The target is cytochrome c oxidase assembly factor 4 homolog, mitochondrial, from Gnathostomata.

Target sequence: MSTPSPHDRSQRPGADQEEDPVDQMISRTGCGELHYAVQDCMAEHQDWRRCQGQVQTFKDCMATFQKARKEQLMKQANAPPTQSA

Starting nanobody, numbered sequentially along its chain: EVQLVESGGGVVQPGRSLRLSCAASGFYIALLDMHWVRQAPGKGLEWIGNIDIFGSPTYNPSLKSLVTISRDDSTNTLYLQMNSLRAEDTAIYYCARSLFSGGGDIDYLHSWGKGTLVTVSS

Predicted starting complex, target first:
């Protein structure tokens, strides 16, 4: 395969690549270390199926973040105007 | 280095089905929400749907009977299946990513592909 794989660890391990705003956002969720663990596993094994434990742990962390964000959006959408501030 | 490349577009006859692909590189699509959006000539962007990190799709209600979104995590490829195509489905189709779906709000989308043109014409 001549096309580079997205699971190549060299694309993430430092600040020497184009800054990716989604990676910055992941780092700020509190799930950044788990994101690194997925990438480290992929760099070692180059096999997505072998890294499913790390993937699941990351997904569980992100599910908590996404649930909290969705609940915040629902509260803002349903909040009476007198509750703002 | 983050790239999204849509393919599978082209000229197709009305009534036919078409599957579009979005090949991703520089990130893993299973780790965030992936979206399809289209833009018909002279019109604004229309969100088609997404697939979340657990593989659960959500669709624009006006399109949900016509489209299916799926992904293949091992090939890092997102798919859009479109059925019963009509002239009004002529558009540039984009894939995009986000940390969460935002309920179809395209302001939440980051990193867009260049698009693939679908023309539905006899």
């Amino acid at each position: 395969m001549s096309t580079p794989s997205p699971h190549d660890r060299s694309q993430r391990p430092g600040a020497d690549q184009e800054e990716d705003p989604v990676d910055q956002m992941i780092s700020r969720t509190g799930c950044g270390e788990l994101h690194y663990a997925v990438q480290d596993c992929m760099a070692e094994h180059q096999d997505w199926r072998r890294c499913q434990g790390q993937v699941q742990t990351f997904k569980d962390c992100m599910a908590t973040f996404q649930k909290a964000r969705k609940e915040q959006l629902m509260k803002q959408a349903n909040a009476p105007p007198t509750q703002s501030a | 280095e983050v790239q999204l490349v849509e393919s599978g577009g082209g000229v197709v006859q009305p009534g036919r089905s078409l599957r579009l692909s979005c090949a991703a590189s520089g990130f893993y699509i299973a780790l965030l929400d992936m979206h399809w959006v289209r833009q018909a000539p002279g019109k604004g962007l229309e969100w088609i749907g997404n697939i979340d990190i657990f593989g659960s799709p959500t669709y624009n209600p006006s399109l949900k009977s016509l489209v299916t979104i799926s992904r293949d995590d091992s090939t890092n490829t997102l798919y859009l299946q479109m059925n019963s195509l009509r002239a009004e489905d002529t558009a540039i189709y984009y894939c995009a990513r986000s940390l969460f779906s935002g309920g179809g709000d395209i302001d939440y989308l980051h990193s867009w592909g260049k698009g693939t043109l679908v023309t539905v014409s006899s």

All structures and binding effects here come from computation, not from measurement.

What happens when the binder takes Leu99→Ser, in CDR3?

Prediction: Affinity is lower. Leu99 rests against the target's Met25, Ile26 and Met62, and its backbone hydrogen-bonds to target Gln66. The serine variant cannot be placed reliably on the target, but a small polar side chain probably covers this greasy patch poorly. The starting design remains the template, the best design so far, on which the next round builds.

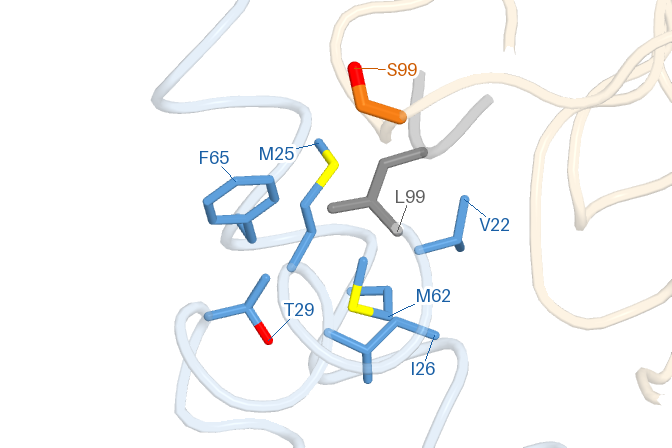
Leu99→Ser laid onto the earlier pose, with the old side chain gray, the new one orange, and target residues including Met25, Ile26 and Met62 blue. The close-ups each come from a single predicted structure, whose polar contacts are dashed; some don't hold up in repeat predictions, and the text doesn't count them.

How does serine fare in CDR1, as Tyr28→Ser?

Prediction: Affinity is far lower. In the template, the Tyr28 ring lies against target Met42 and Trp48. No dependable binding geometry emerges for the variant. Serine presumably lacks the broad surface that lets a ring nestle beside methionine and tryptophan, and Tyr28 stays.

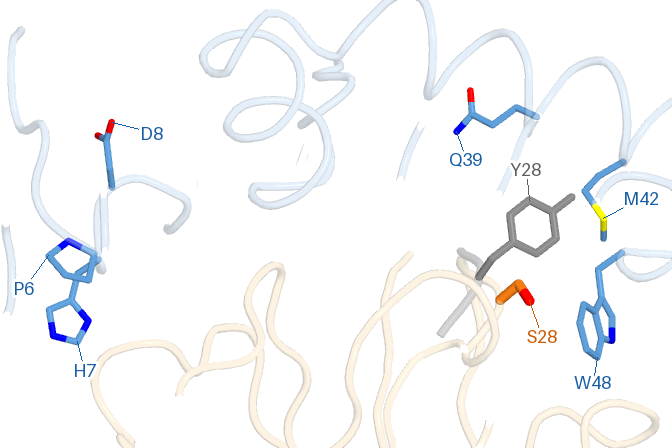
Tyr28→Ser, with target Gln39, Met42 and Trp48.

What about exchanging one isomer for another in CDR1, with Leu31→Ile?

Prediction: The variant has lower affinity. Leu31 sits among the target's Val38, Trp48, Val55 and Phe58, while the variant's placement is uncertain. Isoleucine is similarly hydrophobic but branches closer to the backbone, which suggests that shape matters in this pocket. The template keeps leucine.

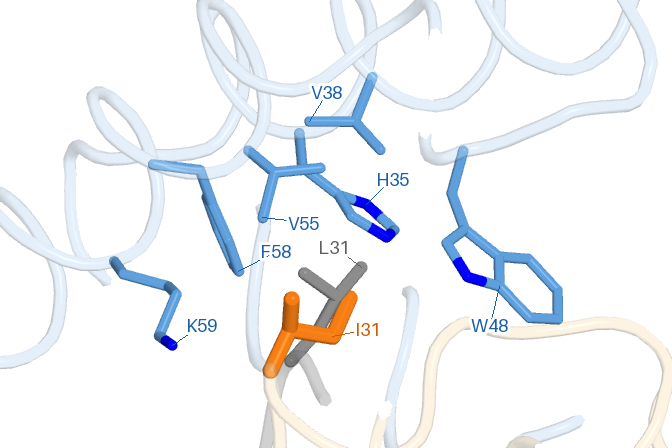
Leu31→Ile among target Val38, Trp48, Val55 and Phe58.

Suppose CDR2 receives Ile53→Trp. What follows?

Prediction: Much lower affinity follows. Ile53 touches target Lys59 and also forms a backbone hydrogen bond to it. With tryptophan, the model settles on no trustworthy arrangement. The double ring may be too bulky to fit against the target helix here, and the substitution is dropped.

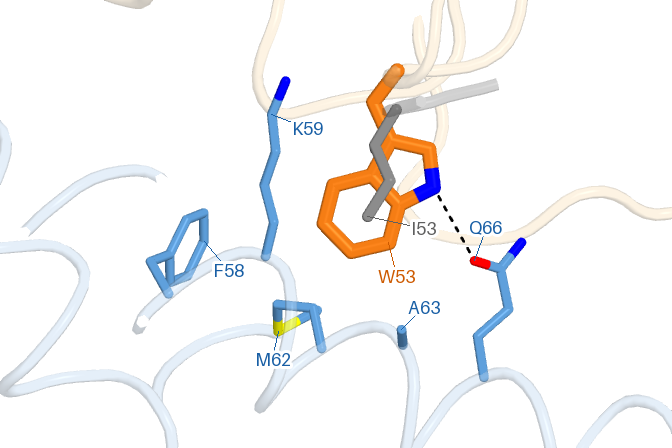
Ile53→Trp beside target Lys59, Met62 and Ala63.

What comes of pairing Ile53→Leu in CDR2 with Gly102→Asp in CDR3?

Prediction: Affinity is higher. The binder shifts, and Leu53 retains the backbone hydrogen bond to target Lys59 while its side chain meets target Met62. Gly102 has no stable partner, whereas Asp102 forms a salt bridge with target Arg69. Either the hydrophobic contact or the charge pair could help, and this round cannot separate them. Both substitutions enter the template.

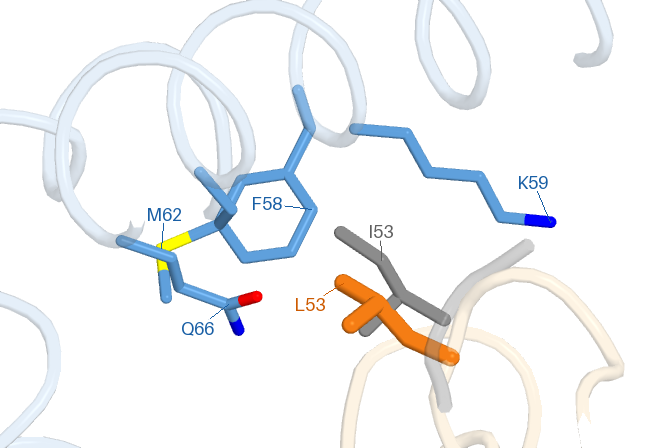
Ile53→Leu, with target Phe58, Lys59, Met62 and Gln66.

How does this template respond to Tyr28→Ser together with Leu31→Asp, both in CDR1?

Prediction: Its affinity falls a long way. The template's Tyr28 and Leu31 both touch target Trp48, within a hydrophobic surface that includes Met42 and Phe58. The variant has no reliable modelled position. Burying aspartate's charge there is likely to be costly, but Tyr28→Ser alone is already very damaging in the starting design, so aspartate's share is unknown. Neither is kept.

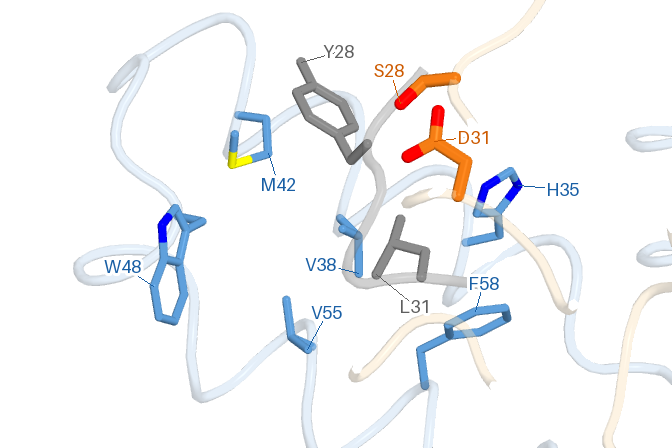
Tyr28→Ser and Leu31→Asp, with target Val38, Met42, Trp48 and Phe58.

What do two aromatic rings bring, with Leu31→Phe in CDR1 and Arg97→Phe in CDR3?

Prediction: They bring lower affinity. Phe31 retains leucine's partners and adds target His35. Phe97 gives up arginine's salt bridge to target Asp20, stays against Val22 and reaches Met25. As the binder moves, its Val2 and Phe27 meet target Val22 and its Asp33 hydrogen-bonds to target Gln66. However, binder Leu99, Phe100 and Asp102 lose target Met62, Phe65 and Arg69, respectively. Those CDR3 losses may outweigh the gains, and the template stands.

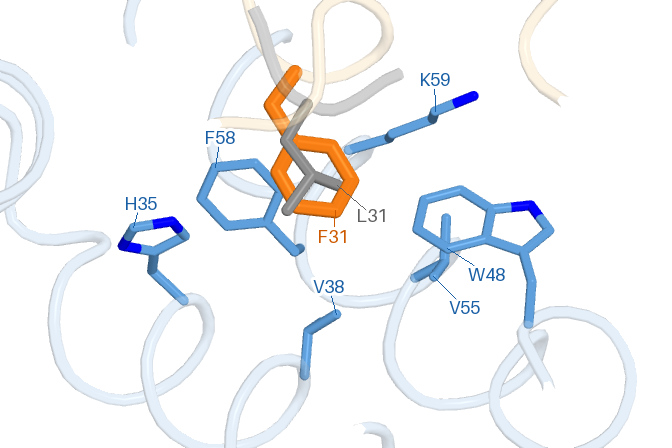
Leu31→Phe among target His35, Val38, Trp48, Val55 and Phe58.

Where does Tyr28→Glu in CDR1, combined with Asp102→Phe in CDR3, leave the design?

Prediction: Affinity ends up below the template's. Glu28 only grazes target Met42 and Trp48. Phe102 trades the salt bridge with target Arg69 for contacts with Lys70, Leu73 and Met74. In the shifted complex, binder Val2 reaches target Asp20, and binder Phe100 leaves target Phe65 and gains Lys70 and Leu73. The new contacts may not repay the loss of the ring at position 28. The pair is set aside.

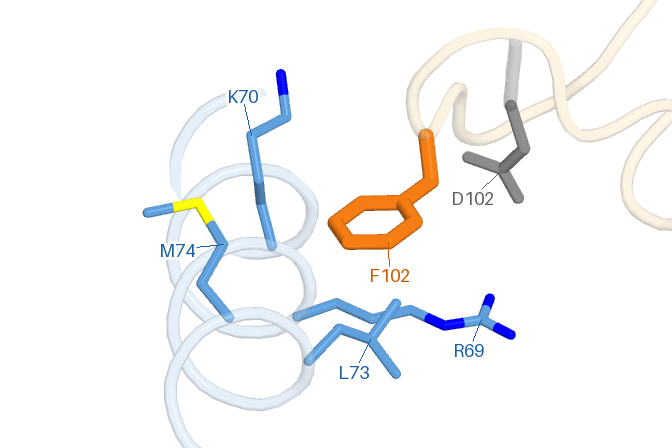
Asp102→Phe, with target Arg69, Lys70, Leu73 and Met74.

What is the effect of Ser56→Thr in CDR2 alongside Arg97→Val in CDR3?

Prediction: This pair raises affinity. Neither serine nor threonine at position 56 holds a lasting contact. Val97 loses the salt bridge to target Asp20 and only brushes Val22. The binder resettles, bringing its Val2 and Phe27 against target Val22 and its Leu32 against target Ile26. Meanwhile, binder Asp102 parts from target Arg69, and binder His110 from target Val22. Hydrophobic contact may be worth more here than the two salt bridges, though neither substitution is tested alone. Both join the template.

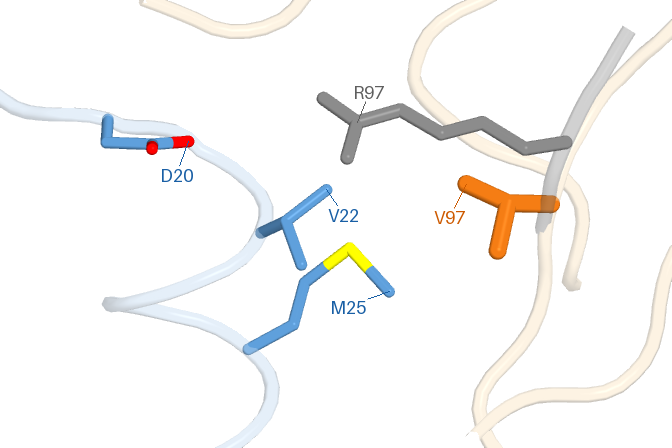
Arg97→Val near target Asp20, Val22 and Met25.

How do Phe27→Tyr in CDR1 and Leu99→Ile in CDR3 perform together?

Prediction: Affinity drops sharply. Tyr27 stays on target Val22 and adds a hydrogen bond to His35. Leu99 in this template touches target Met25, Ile26, Thr29, Met62 and Phe65, whereas Ile99 keeps only the methionines and the backbone bond to Gln66. Binder Tyr28 gains target Val55, but binder Val2 and Leu32 lose target Val22 and Ile26. Thinner coverage around target Ile26 is a plausible cause, and either substitution could be responsible. The template is unchanged.

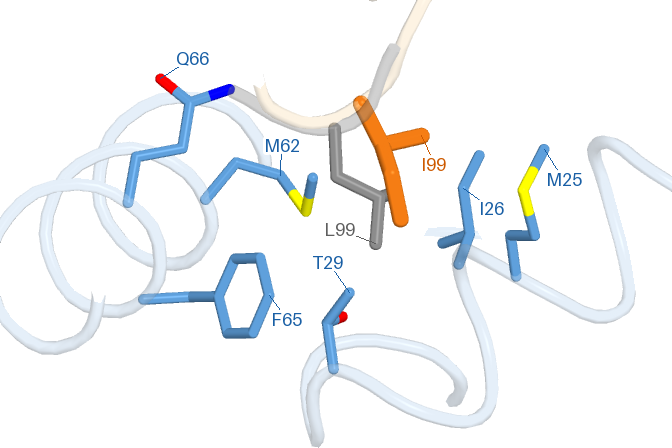
Leu99→Ile, with target Met25, Ile26, Thr29, Met62 and Phe65.

What should we expect from Tyr28→Val in CDR1 with His110→Leu in CDR3?

Prediction: Expect far lower affinity. In the template, Tyr28 leans on target Met42 and Trp48, and His110 on target Met25. The variant's arrangement is too uncertain to read new contacts from. The result fits a need for a ring at position 28, although Leu110 may contribute, and both are discarded.

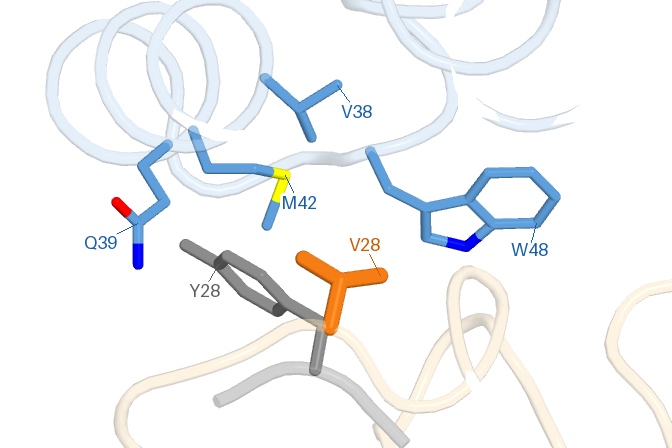
Tyr28→Val beside target Val38, Gln39, Met42 and Trp48.

And if the substitutions are Tyr28→Phe in CDR1 and Phe100→Ile in CDR3?

Prediction: Affinity is essentially unchanged. Phe28 holds target Met42 and Trp48 and adds Val38 and Gln39. Ile100 keeps target Gln66 and Arg69 while exchanging Leu73 for Phe65. Binder Leu32 gains target Val22, and binder Asp33 loses a hydrogen bond to target Gln66. The tyrosine hydroxyl looks dispensable, although opposing effects of the two substitutions could be cancelling. The template stays as it is.

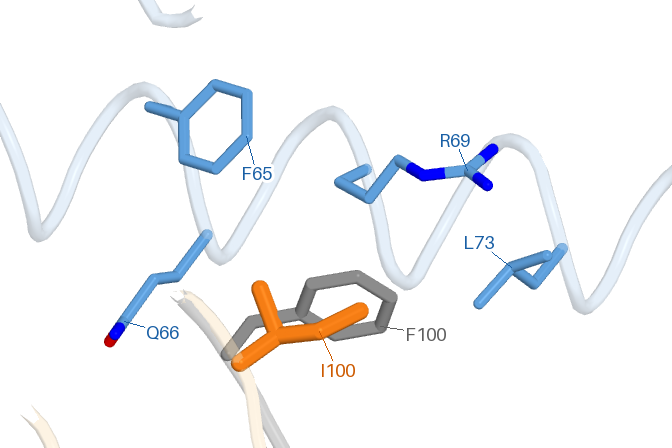
Phe100→Ile, with target Phe65, Gln66, Arg69 and Leu73.

What happens when two starting residues return, through Leu53→Ile and Val97→Arg?

Prediction: The result is lower affinity. Ile53 keeps its hold on target Lys59 but loses Met62. The binder shifts, its Arg97 and Asp102 regain salt bridges with target Asp20 and Arg69, and its Arg97 and His110 lie against target Val22. In exchange, binder Val2 and Phe27 leave Val22, and binder Leu32 leaves target Ile26. Again the hydrophobic contacts seem to count for more than the charge pairs. Leu53 and Val97 remain.

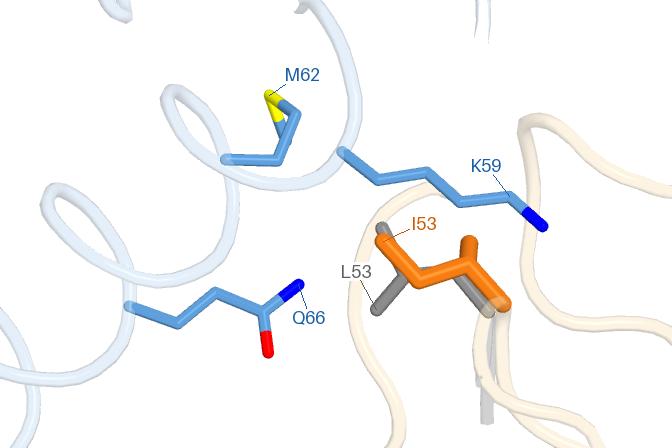
Leu53→Ile beside target Lys59, Met62 and Gln66.

How does Leu53→Ile fare when its companion is Phe100→Arg, in CDR3?

Prediction: Affinity is much lower. This time Ile53 preserves the contacts with target Lys59 and Met62. Phe100 lies along target Gln66, Arg69 and Leu73, whereas Arg100 puts a positive charge near that of Arg69. Binder Leu32 gains target Val22, but binder Leu99 and Asp102 lose target Ile26 and Leu73. Repulsion and lost hydrophobic contact are likely contributors, though arginine's effect is not isolated. Neither substitution is adopted.

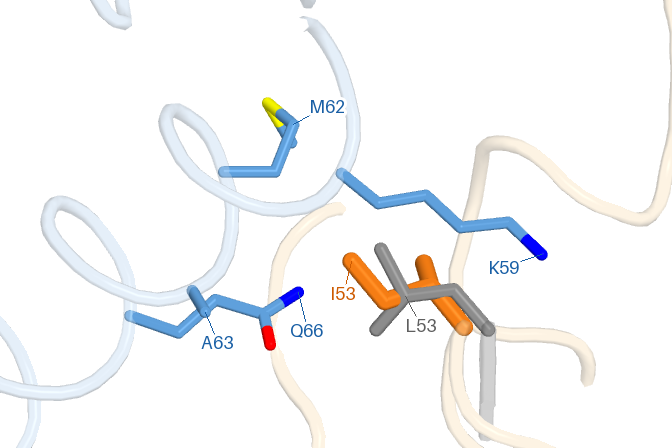
Leu53→Ile, with target Lys59, Met62, Ala63 and Gln66.

What does Leu53→Ala do on its own in CDR2?

Prediction: It lowers affinity greatly. Leu53 spans target Lys59 and Met62, and the alanine variant finds no convincing placement. Alanine could in principle make the same backbone hydrogen bond, so the missing side-chain reach is the likelier explanation. With tryptophan also faring poorly, this position appears to want an intermediate size. Leucine is retained.

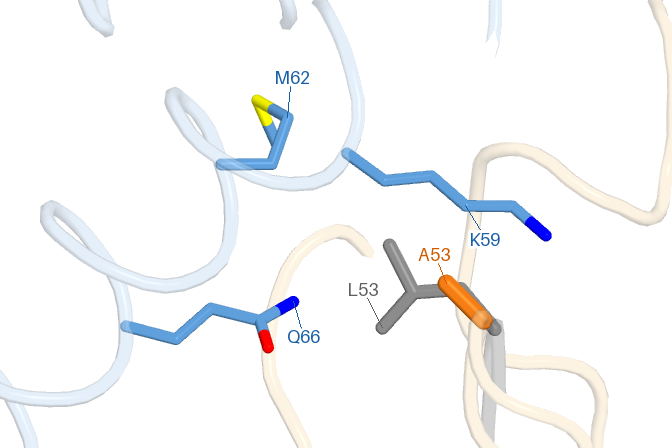
Leu53→Ala near target Lys59, Met62 and Gln66.

What does Leu99→Val do on its own in CDR3?

Prediction: Affinity comes out higher. Val99 still touches target Met25, Ile26, Thr29 and Met62 and keeps the backbone hydrogen bond to Gln66. It no longer reaches target Phe65, and binder Asp33 loses its hydrogen bond to target Gln66. The contacts do not explain the gain, though a compact hydrophobic side chain may sit here with less strain. Val99 enters the template.

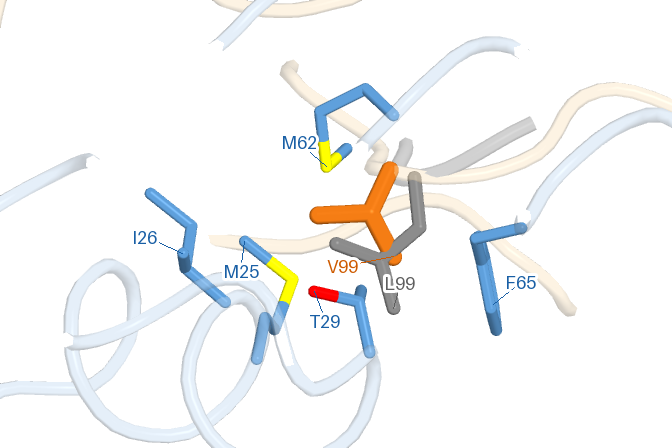
Leu99→Val, with target Met25, Ile26, Thr29, Met62 and Phe65.

This template is the best design overall, with predicted affinity far higher than at the start and a confidently modelled interface. It carries Ile53→Leu, Ser56→Thr, Arg97→Val, Leu99→Val and Gly102→Asp.

Final sequence: EVQLVESGGGVVQPGRSLRLSCAASGFYIALLDMHWVRQAPGKGLEWIGNIDLFGTPTYNPSLKSLVTISRDDSTNTLYLQMNSLRAEDTAIYYCAVSVFSDGGDIDYLHSWGKGTLVTVSS

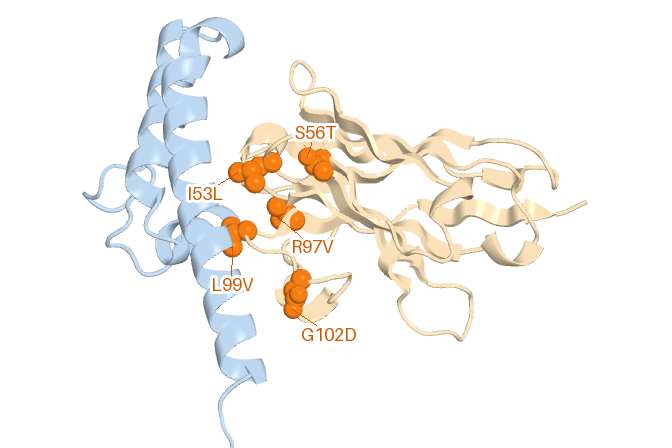
The whole final complex, with the target pale blue, the binder pale orange, and side chains that differ from the start as orange spheres.

What, then, does this target want from a binder? The predictions favor well-fitted hydrophobic side chains against its helices. In CDR1, that means an aromatic ring at position 28 for target Met42 and Trp48, and leucine at 31 for target Trp48, Val55 and Phe58. In CDR2, they favor leucine at 53, reaching target Met62 while its backbone bonds to Lys59. In CDR3, they favor valine at 99 among target Met25, Ile26, Thr29 and Met62, and a hydrophobic residue at 100 alongside target Gln66 and Arg69.

Val97, introduced with Thr56, accompanies a favored arrangement in which binder Val2, Phe27 and Leu32 cover target Val22 and Ile26. Salt bridges appear more negotiable: the one to target Asp20 is given up, and binder Asp102 ends up paired with target Lys70 instead of Arg69.

Predicted affinity is lower in designs that remove the ring at binder position 28, replace leucine at 31, put a tiny or very bulky residue at 53, place serine at 99, combine Ile99 with Tyr27, or bring a positive charge to 100. Several of these warnings rest on paired substitutions, so the clearest evidence concerns positions 28, 31, 53 and 99, each of which is also varied alone.